# Notebook: an antibody Fv against an SLT domain-containing protein

Target, transglycosylase SLT domain-containing protein from Streptomyces: MRRRIRAVFIEAPDRAVAIADCQSFLDPPHILPNINGTRNWGLFQISDARLKELGGTPGKALDPEWNIHAAKRLWSRDRDFGDWPHCDRAFRGSPSPSPSP

Starting design, an antibody with heavy chain H: and light chain L:, each numbered sequentially from its first residue: VH: EVQLQESGPSLVKPSQTLSLTCSVTGDEDTDISASWIRKFPGNKLEYMGYILLAGETNYHPSLKSRISITRDTSKNQHYLQLSSVTTEDTATYYCANGNFLYWGEGTLVTVSA VL: DIVLTQSPATLSVTPGDSVSLSCRASQSIITNLHWYQQKSHESPRLLIKYATQSLSGIPSRFSGSGSGTDFTLSINSVETEDFGMYFCQQRLNKLFTFGGGTKLEIK

Co-folded model of the target and the binder:
């Protein structure tokens, strides 16, 4: 799983892996409910609202290949992990975003 | 394939701090998130806590005042510290990766005067 | 807190029997239910993740079913190597609660 995420997030491979680890423990079938009755789906915990924007479905969101590319599309808007603010804050304690692992 | 191995003392006195190390080796990426789990006499499993790749920790509320989980990414090691132990902390202690696919062999820790 | 109740506590069977082990959650956990086997002197082994998904290398006689609050691990034609403890675990919240276990033993 980590290798697949790194191959798509070439700009920030280690940060993308850390986000997915924080969001789903790197497990594609992960589903979490929100207080408002919506759900977050899969590796990057794509919300129901974002699925609608991306033309996706819950079934697609649980497929790791689709979920990773969906997350990359969301990332690409601002070239940051702003769609995952909690997990992105957890990562920011690491050294500045040097691309070297 | 990743391999995990627990190490540390097998006997600890009440009121002392239990300190265990989980060493991670393998032919894959050994920088893992990790969980600590223990099995009591009588075959009850208790999740204790985890540490994520980014270093965020989460602890079982019953242990939160006594537990510390840390790691050293340069050594591929994770550490468990449990302070103020009692005989009720006698258990086999396991480390596992974040999705519980890989487990260490476990180490029996006896807390006894 | 989410409580997982496993039943029966002990299940005595002869090799070749087919059995079902129950795990019930105190509230809905959707499909965030995972099954482990632990034989004597061994570490727990993940058998089934997310209620129904068998891990690689797990014999096909093991299968999982259920969603919401009621979950079942089925063993079709028990073999002598299958005796031991079976645990369910939930991962919906960060507490990762385990059930009390079912001991599968020879009759």
């Amino acid at each position: 799983m980590r290798r697949r995420i790194r191959a798509v997030f070439i700009e920030a491979p280690d940060r993308a892996v850390a986000i997915a680890d924080c969001q789903s423990f790197l497990d594609p079938p992960h589903i979490l409910p929100n207080i408002n009755g919506t759900r977050n789906w899969g590796l990057f915990q794509i919300s129901d609202a974002r699925l609608k924007e991306l033309g996706g479905t819950p079934g697609k969101a649980l497929d790791p290949e689709w979920n990773i590319h969906a997350a990359k599309r969301l990332w690409s808007r601002d070239r940051d992990f702003g769609d995952w603010p909690h997990c992105d804050r957890a990562f920011r304690g690491s050294p500045s975003p040097s691309p070297s692992p | 394939e990743v391999q995990l191995q627990e190490s540390g003392p097998s006997l600890v006195k009440p009121s002392q701090t239990l300190s265990l190390t989980c060493s991670v080796t393998g032919d894959e990426d050994t920088d893992i998130s990790a969980s600590w789990i223990r099995k009591f006499p009588g075959n009850k499993l208790e999740y204790m806590g985890y540490i994520l790749l980014a270093g965020e920790t989460n602890y079982h509320p019953s242990l939160k005042s006594r537990i510390s989980i840390t790691r050293d990414t340069s050594k591929n090691q994770h550490y468990l510290q449990l302070s103020s132990v009692t005989t009720e902390d006698t258990a086999t202690y396991y480390c596992a990766n974040g999705n519980f696919l890989y487990w260490g062999e476990g180490t029996l820790v006896t807390v006894s005067a | 807190d989410i409580v997982l109740t496993q039943s029966p506590a002990t299940l005595s069977v002869t090799p070749g029997d087919s059995v079902s082990l129950s795990c019930r959650a105190s509230q809905s956990i959707i499909t965030n239910l995972h099954w482990y086997q632990q034989k004597s002197h061994e570490s727990p082994r993940l058998l089934i993740k997310y209620a129904t998904q068998s891990l690689s290398g797990i014999p096909s006689r093991f299968s999982g079913s259920g969603s919401g609050t009621d979950f079942t691990l089925s063993i079709n034609s028990v073999e002598t190597e299958d005796f031991g403890m079976y645990f369910c675990q939930q991962r919906l919240n960060k507490l990762f609660t385990f059930g009390g276990g079912t001991k599968l033993e020879i009759k």

Structures and binding outcomes alike in these notes were computed, not measured at the bench.

## 1. L:31 and L:32, CDR-L1

The first variant carried two edits, L:threonine 31 to isoleucine and L:asparagine 32 to histidine. L:Thr31 had only grazed the target's Ile31, while the side chain of L:Asn32 had hydrogen-bonded to that residue's backbone.

The pair was computed to be unfavorable, so the starting design remained the running best. The model did not settle on a placement for either new side chain. Histidine is bulkier than asparagine and may not have fitted where the smaller amide had bonded, though the two edits cannot be separated.

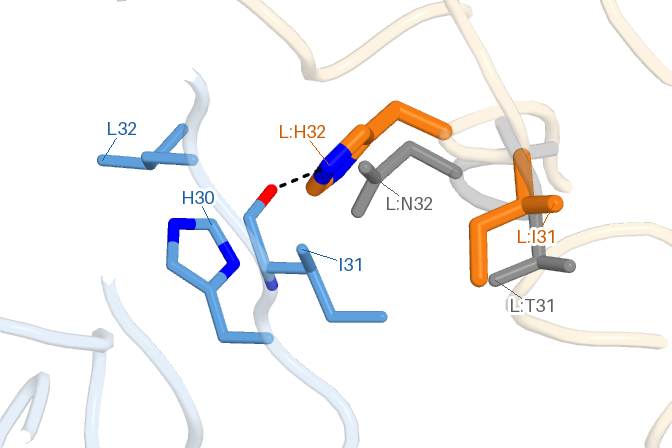
Close-up of L:asparagine 32 to histidine and L:threonine 31 to isoleucine, old side chains gray and new ones orange, with the target's His30, Ile31 and Leu32 in blue. Throughout, dashed lines are the polar contacts of just the one model drawn; a bond that most other predictions lack is treated as absent in the text.

## 2. H:53, CDR-H2, and L:96, CDR-L3

The edits were H:leucine 53 to phenylalanine and L:phenylalanine 96 to tryptophan. H:Leu53 had packed against the target's Arg2, Ala18 and Asp21, with its backbone hydrogen-bonded to Asp21. L:Phe96 had packed on the target's Phe25.

By the model, this variant was less likely to bind, and it was set aside. Neither new ring was placed with confidence. Both replacements are larger than the originals, so crowding is a plausible cause.

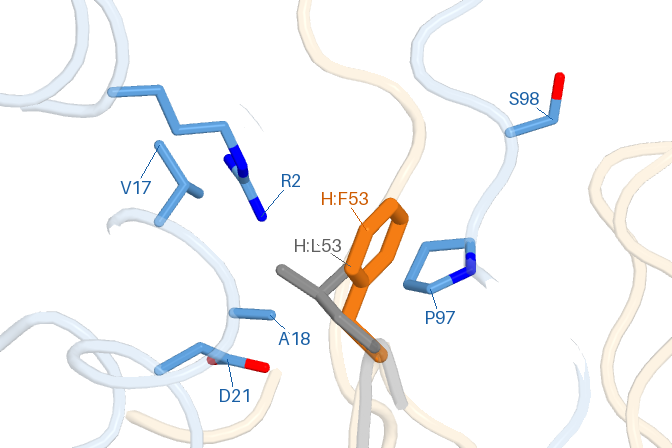
Close-up of H:leucine 53 to phenylalanine, with the target's Arg2, Val17, Ala18, Asp21, Pro97 and Ser98.

## 3. L:31, CDR-L1

A single edit, L:threonine 31 to asparagine, was made to the starting design. The threonine had made only slight contact with the target's Ile31.

Predicted binding was improved, and the variant became the running best. L:Asn31 lay lightly against the target's Pro29 as well as Ile31. With no other edit present, the predicted gain belongs to this one, but such faint contacts do little to explain it.

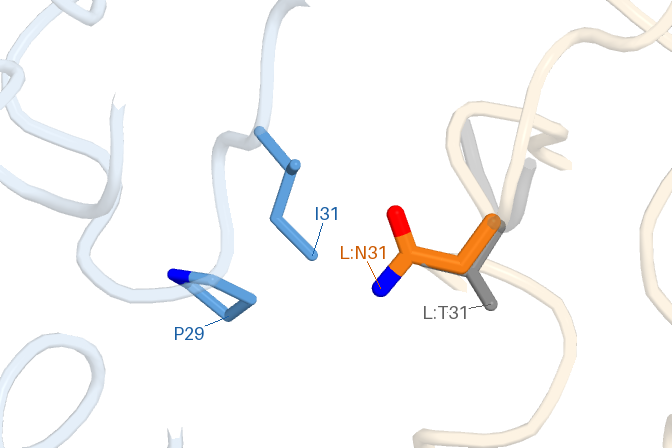
Close-up of L:threonine 31 to asparagine, with the target's Pro29 and Ile31.

## 4. H:33, CDR-H1, with L:31 and L:50

Three edits were combined: H:serine 33 to arginine, L:asparagine 31 to lysine in CDR-L1 and L:tyrosine 50 to leucine in CDR-L2. H:Ser33 had hydrogen-bonded to the target's Asp21. L:Asn31 had touched Pro29 and Ile31 lightly. L:Tyr50 had packed on the target's Asp27, Pro29 and His30 and hydrogen-bonded to Asp27 and His30.

The combination was predicted to be strongly deleterious, and the running best stood. No reliable contacts could be read for the new residues. Leucine has neither an aromatic ring nor a polar group, so it probably could not replace what L:Tyr50 had done; the share of each edit is unknown.

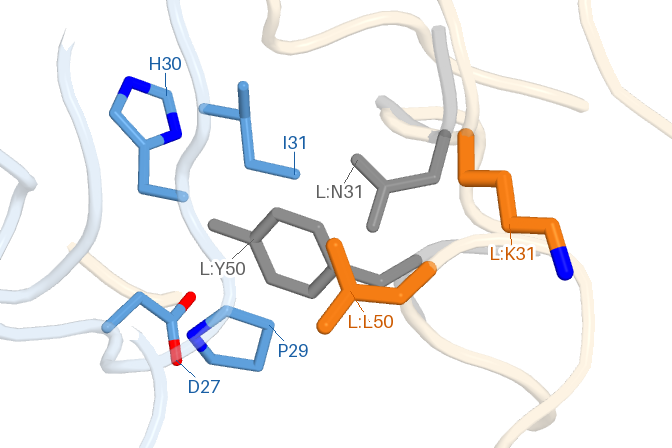
Close-up of L:tyrosine 50 to leucine and L:asparagine 31 to lysine, the variant laid onto the earlier design's pose, with the target's Asp27, Pro29, His30 and Ile31.

## 5. H:99, CDR-H3, with L:31 and L:94

The edits were H:asparagine 99 to aspartate, L:asparagine 31 to threonine and L:lysine 94 to arginine in CDR-L3. H:Asn99 had sat lightly against the target's Phe25 and Asp27, L:Asn31 against Pro29 and Ile31, and L:Lys94 against His86.

The model gave a predicted loss, and the edits were not carried forward. L:Arg94 did gain contacts, packing on the target's Phe25 and hydrogen-bonding through its side chain to the backbone of Cys22 and Gln23. Elsewhere, L:Gln53 lost its packing on Pro29 and L:Arg91 its salt bridge with Asp27. H:Asp99 kept only a light touch on Phe25; a new negative charge near the target's Asp27 may have been unwelcome.

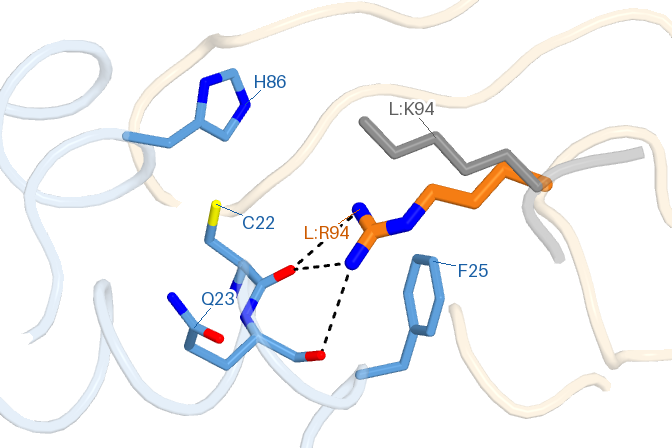
Close-up of L:lysine 94 to arginine, with the target's Cys22, Gln23, Phe25 and His86.

## 6. H:50, CDR-H2, and L:96, CDR-L3

This variant changed H:tyrosine 50 to serine and L:phenylalanine 96 to tyrosine. Both original rings had packed on the target's Phe25.

It was computed to be highly unfavorable, leaving the running best in place. The model reached no dependable arrangement for either replacement. Serine is small and lacks a ring, so it likely left the target's Phe25 poorly covered. Tyrosine at L:96 is a milder change, but its own effect was not isolated.

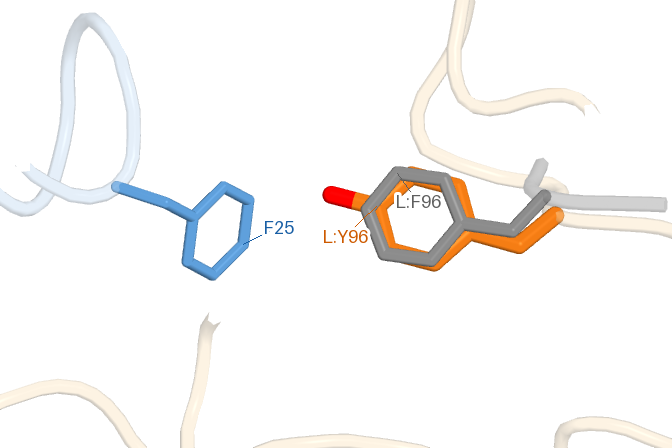
Close-up of L:phenylalanine 96 to tyrosine, with the target's Phe25.

## 7. H:50 and H:54, CDR-H2, with L:50, CDR-L2

Here H:tyrosine 50 went to phenylalanine, H:alanine 54 to glycine and L:tyrosine 50 to threonine. H:Tyr50 had packed on the target's Phe25 and H:Ala54 on Phe91. L:Tyr50 had combined packing on Asp27, Pro29 and His30 with hydrogen bonds to Asp27 and His30.

Predicted binding was greatly reduced, and the running best was retained. The new contacts were too uncertain to interpret. Threonine is polar but much smaller than tyrosine and has no ring, which may have cost packing around L:50; the other two edits could also have contributed.

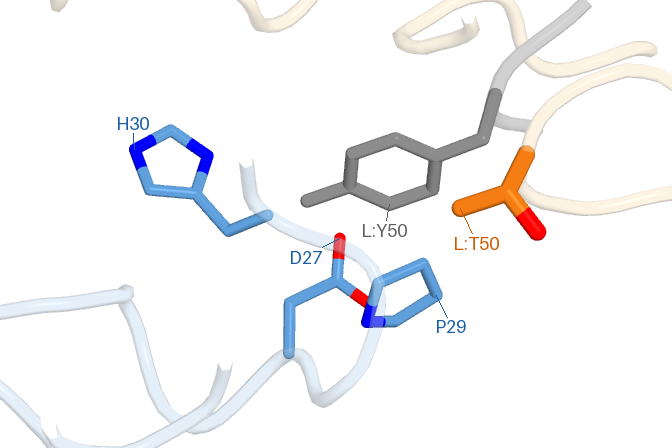
Close-up of L:tyrosine 50 to threonine, with the target's Asp27, Pro29 and His30.

## 8. H:52, CDR-H2, and L:50, CDR-L2

The edits were H:leucine 52 to valine and L:tyrosine 50 to lysine. H:Leu52 had packed on the target's Cys22 and Phe25, and L:Tyr50 still had the packing and hydrogen bonds described above.

By the model, the variant was far less likely to bind, so neither edit was kept. Neither side chain had a trustworthy placement. Lysine could in principle attract the target's Asp27, but it lacks tyrosine's aromatic surface, which may matter more here.

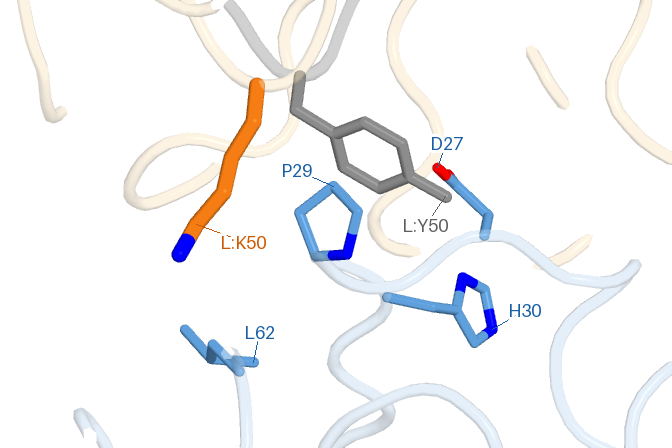
Close-up of L:tyrosine 50 to lysine, with the target's Asp27, Pro29, His30 and Leu62.

## 9. L:29, L:53 and L:94

Three light-chain edits were made: L:isoleucine 29 to valine in CDR-L1, L:glutamine 53 to leucine in CDR-L2 and L:lysine 94 to arginine in CDR-L3. L:Ile29 had no steady contact with the target, L:Gln53 had packed on Pro29, and L:Lys94 had only skimmed His86.

The set was predicted to be beneficial and became the running best. L:Leu53 still packed on the target's Pro29, and L:Val29 still made no steady contact. L:Arg94 packed on Phe25 and its side chain hydrogen-bonded to the backbone of Cys22, while H:Glu56 lost its packing on Ala90. The new arginine contacts may have helped, but the three edits arrived together.

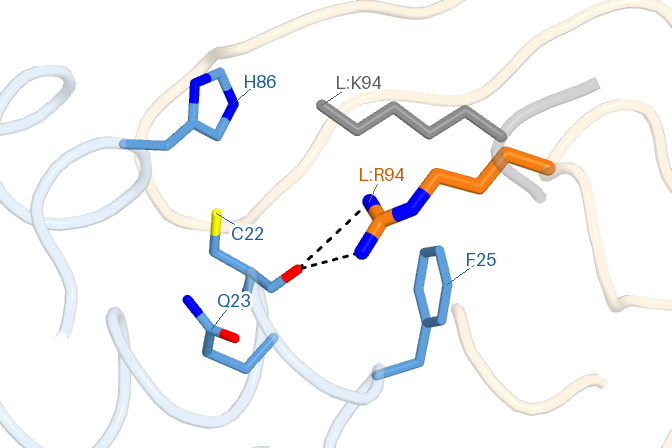
Close-up of L:lysine 94 to arginine, with the target's Cys22, Gln23, Phe25 and His86.

## 10. L:32, CDR-L1, and L:94, CDR-L3

The variant combined L:asparagine 32 to valine with L:arginine 94 to phenylalanine. The side chain of L:Asn32 had hydrogen-bonded to the backbone of the target's Ile31; that of L:Arg94 had bonded to the backbone of Cys22 and packed on Phe25.

A large predicted loss followed, and the running best did not change. The modelled interface was too unsettled to show what the new residues touched. Neither replacement side chain can hydrogen-bond, so losing both polar links is a reasonable joint explanation.

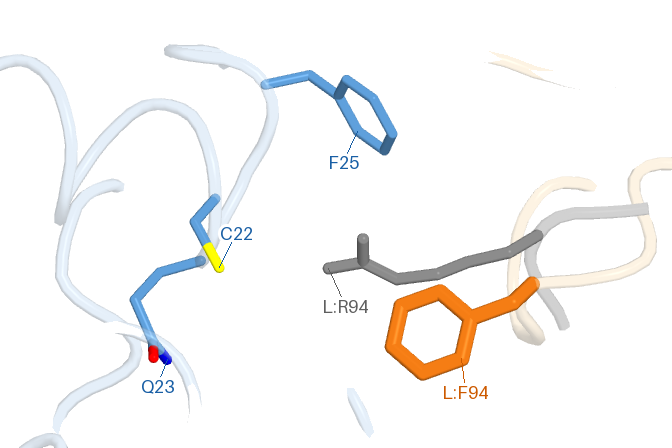
Close-up of L:arginine 94 to phenylalanine, with the target's Cys22, Gln23 and Phe25.

## 11. H:29, CDR-H1, and H:53, CDR-H2

The edits were H:aspartate 29 to leucine and H:leucine 53 to arginine. H:Asp29 had packed on the target's Arg2 and formed salt bridges with Arg2 and Arg6. H:Leu53 had packed on Arg2 and Asp21, with a backbone hydrogen bond to Asp21.

Together they were computed to be severely unfavorable, and the earlier residues stayed. No firm contacts emerged for either newcomer. The pair removed a negative charge and added a positive one beside the target's arginines, so charge repulsion is a likely contributor.

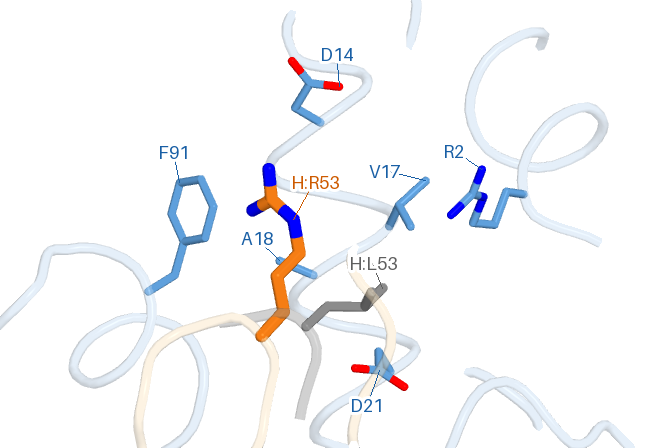
Close-up of H:leucine 53 to arginine, with the target's Arg2, Asp14, Val17, Ala18, Asp21 and Phe91.

## 12. H:101, CDR-H3, and L:30, CDR-L1

This variant paired H:leucine 101 to glutamate with L:isoleucine 30 to leucine. H:Leu101 had no steady target contact, while L:Ile30 had packed on the target's Pro33 and Arg39.

Predicted binding was improved, and both edits entered the running best. L:Leu30 kept the same two packing partners, and H:Glu56 regained its packing on Ala90. H:Glu101 sat near the target's Asp27, a pairing of like charges that would not be expected to help. The contacts therefore leave the gain unexplained.

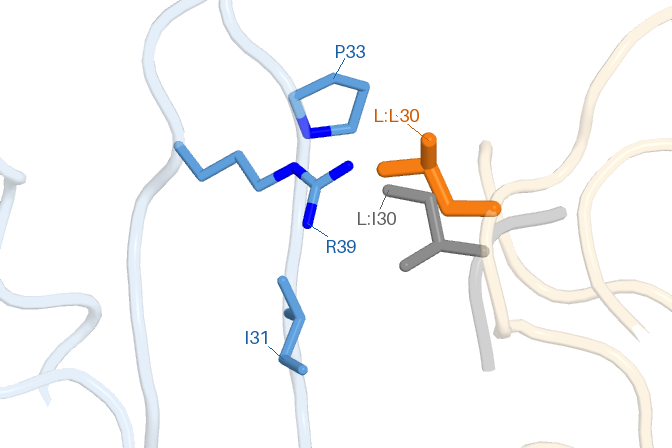
Close-up of L:isoleucine 30 to leucine, with the target's Ile31, Pro33 and Arg39.

## 13. L:30 and L:31, CDR-L1

Two neighbors were edited, L:leucine 30 to methionine and L:asparagine 31 to tyrosine. L:Leu30 had packed on the target's Pro33 and Arg39, and L:Asn31 had lightly met Ile31.

The change was predicted to be neutral, and the running best was left as it was. L:Met30 preserved the packing on both residues, as might be expected of another flexible hydrophobic side chain. L:Tyr31 found no steady contact, and L:Arg91 lost its salt bridge with the target's Asp27.

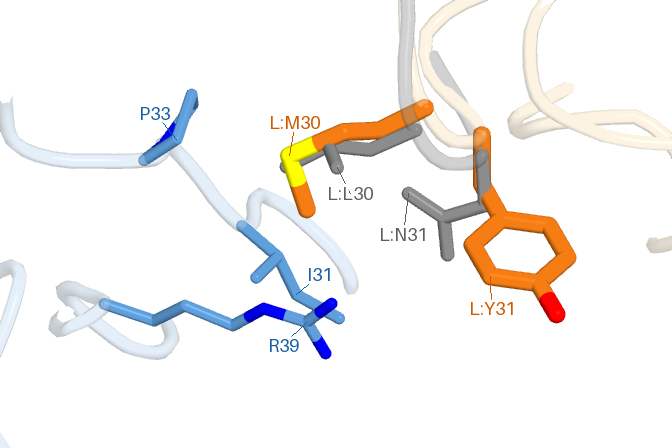
Close-up of L:leucine 30 to methionine and L:asparagine 31 to tyrosine, with the target's Ile31, Pro33 and Arg39.

## 14. H:54, CDR-H2, and L:93, CDR-L3

The edits were H:alanine 54 to valine and L:asparagine 93 to threonine. H:Ala54 had packed on the target's Phe91, and L:Asn93 had made no steady contact.

The model gave a predicted gain, making this the running best. H:Val54 packed on the target's Ala18, Cys22, Ala90 and Phe91, and its backbone hydrogen-bonded to Ser94. L:Thr93 still lacked a steady contact. Nearby, H:Glu56 exchanged packing on Ala90 for a hydrogen bond to His86. Valine's larger hydrophobic surface probably suited this pocket better than alanine's.

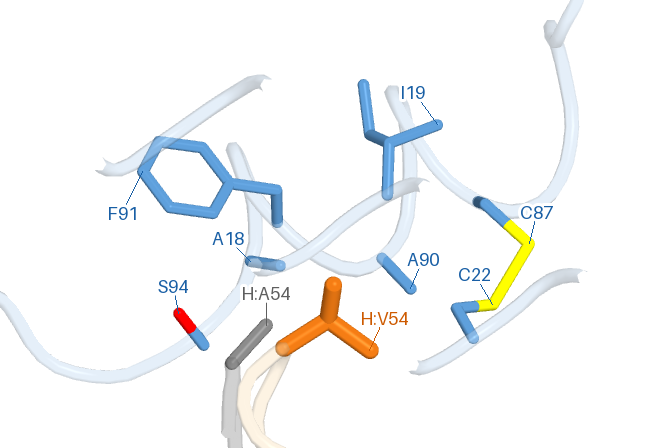
Close-up of H:alanine 54 to valine, with the target's Ala18, Ile19, Cys22, Cys87, Ala90, Phe91 and Ser94.

## 15. H:54, L:31 and L:53

The last variant changed H:valine 54 to alanine, L:asparagine 31 to threonine and L:leucine 53 to glutamine. H:Val54 had the broad packing and backbone bond just described, L:Asn31 had lightly touched the target's Ile31, and L:Leu53 had packed on Pro29.

It was predicted to be deleterious, and the running best was kept. H:Ala54 packed only on the target's Phe91, whereas L:Thr31 and L:Gln53 kept their predecessors' contacts. The smaller side chain at H:54 is the clearest visible loss, although all three edits may have counted.

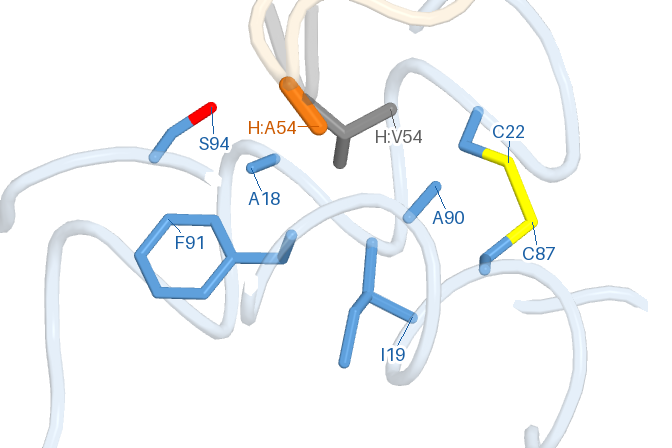
Close-up of H:valine 54 to alanine, with the target's Ala18, Ile19, Cys22, Cys87, Ala90, Phe91 and Ser94.

## The overall best

The best design was the variant carrying H:Val54 and L:Thr93 on top of the earlier retained edits. Its predicted binding was far better than that of the starting design.

Final design, heavy and light chains: VH: EVQLQESGPSLVKPSQTLSLTCSVTGDEDTDISASWIRKFPGNKLEYMGYILLVGETNYHPSLKSRISITRDTSKNQHYLQLSSVTTEDTATYYCANGNFEYWGEGTLVTVSA VL: DIVLTQSPATLSVTPGDSVSLSCRASQSVLNNLHWYQQKSHESPRLLIKYATLSLSGIPSRFSGSGSGTDFTLSINSVETEDFGMYFCQQRLTRLFTFGGGTKLEIK

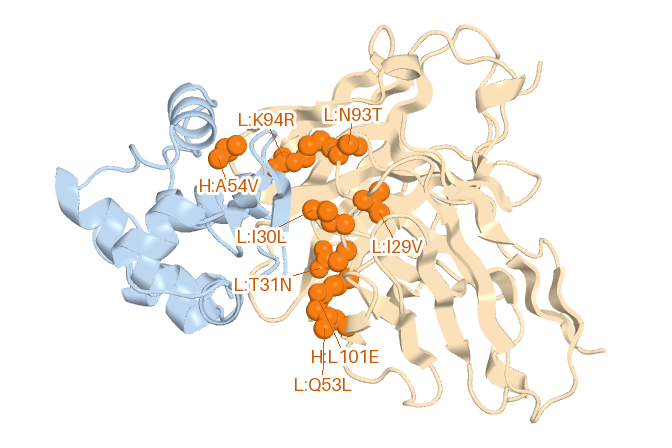
The whole final complex, target pale blue and binder pale orange, with the side chains that differ from the start as orange spheres.

## What this target wants from a binder

The predictions favor a hydrophobic heavy-chain center. H:Leu52 and H:Leu53 are best left as leucine on present evidence, and H:54 favors valine over alanine, though each test there included other edits. Beside them, a negative charge at H:29 suits the target's Arg2 and Arg6.

Around the target's Phe25, the predictions favor keeping H:Tyr50 and L:Phe96; even close aromatic replacements appeared only in losing combinations. L:Tyr50 deserves particular care: leucine, threonine and lysine each accompanied a large predicted loss, consistent with a need for an aromatic ring that can also hydrogen-bond.

On the light-chain side, L:Asn32 favors a compact side chain able to hydrogen-bond, and L:30 tolerates leucine or methionine. Asparagine at L:31 has the cleanest support, having been tested alone against threonine. Arginine at L:94 makes more contacts than lysine, but it appeared in both a winning and a losing combination. L:Lys49 and L:Arg91 offer positive charge to the target's Asp27 and were never edited.

The main things to avoid are positive charge at H:53, loss of the ring at L:50 and bulkier side chains at tightly packed positions. Negative charge near the target's Asp27 calls for caution rather than a ban, since H:Glu101 belonged to an improved variant.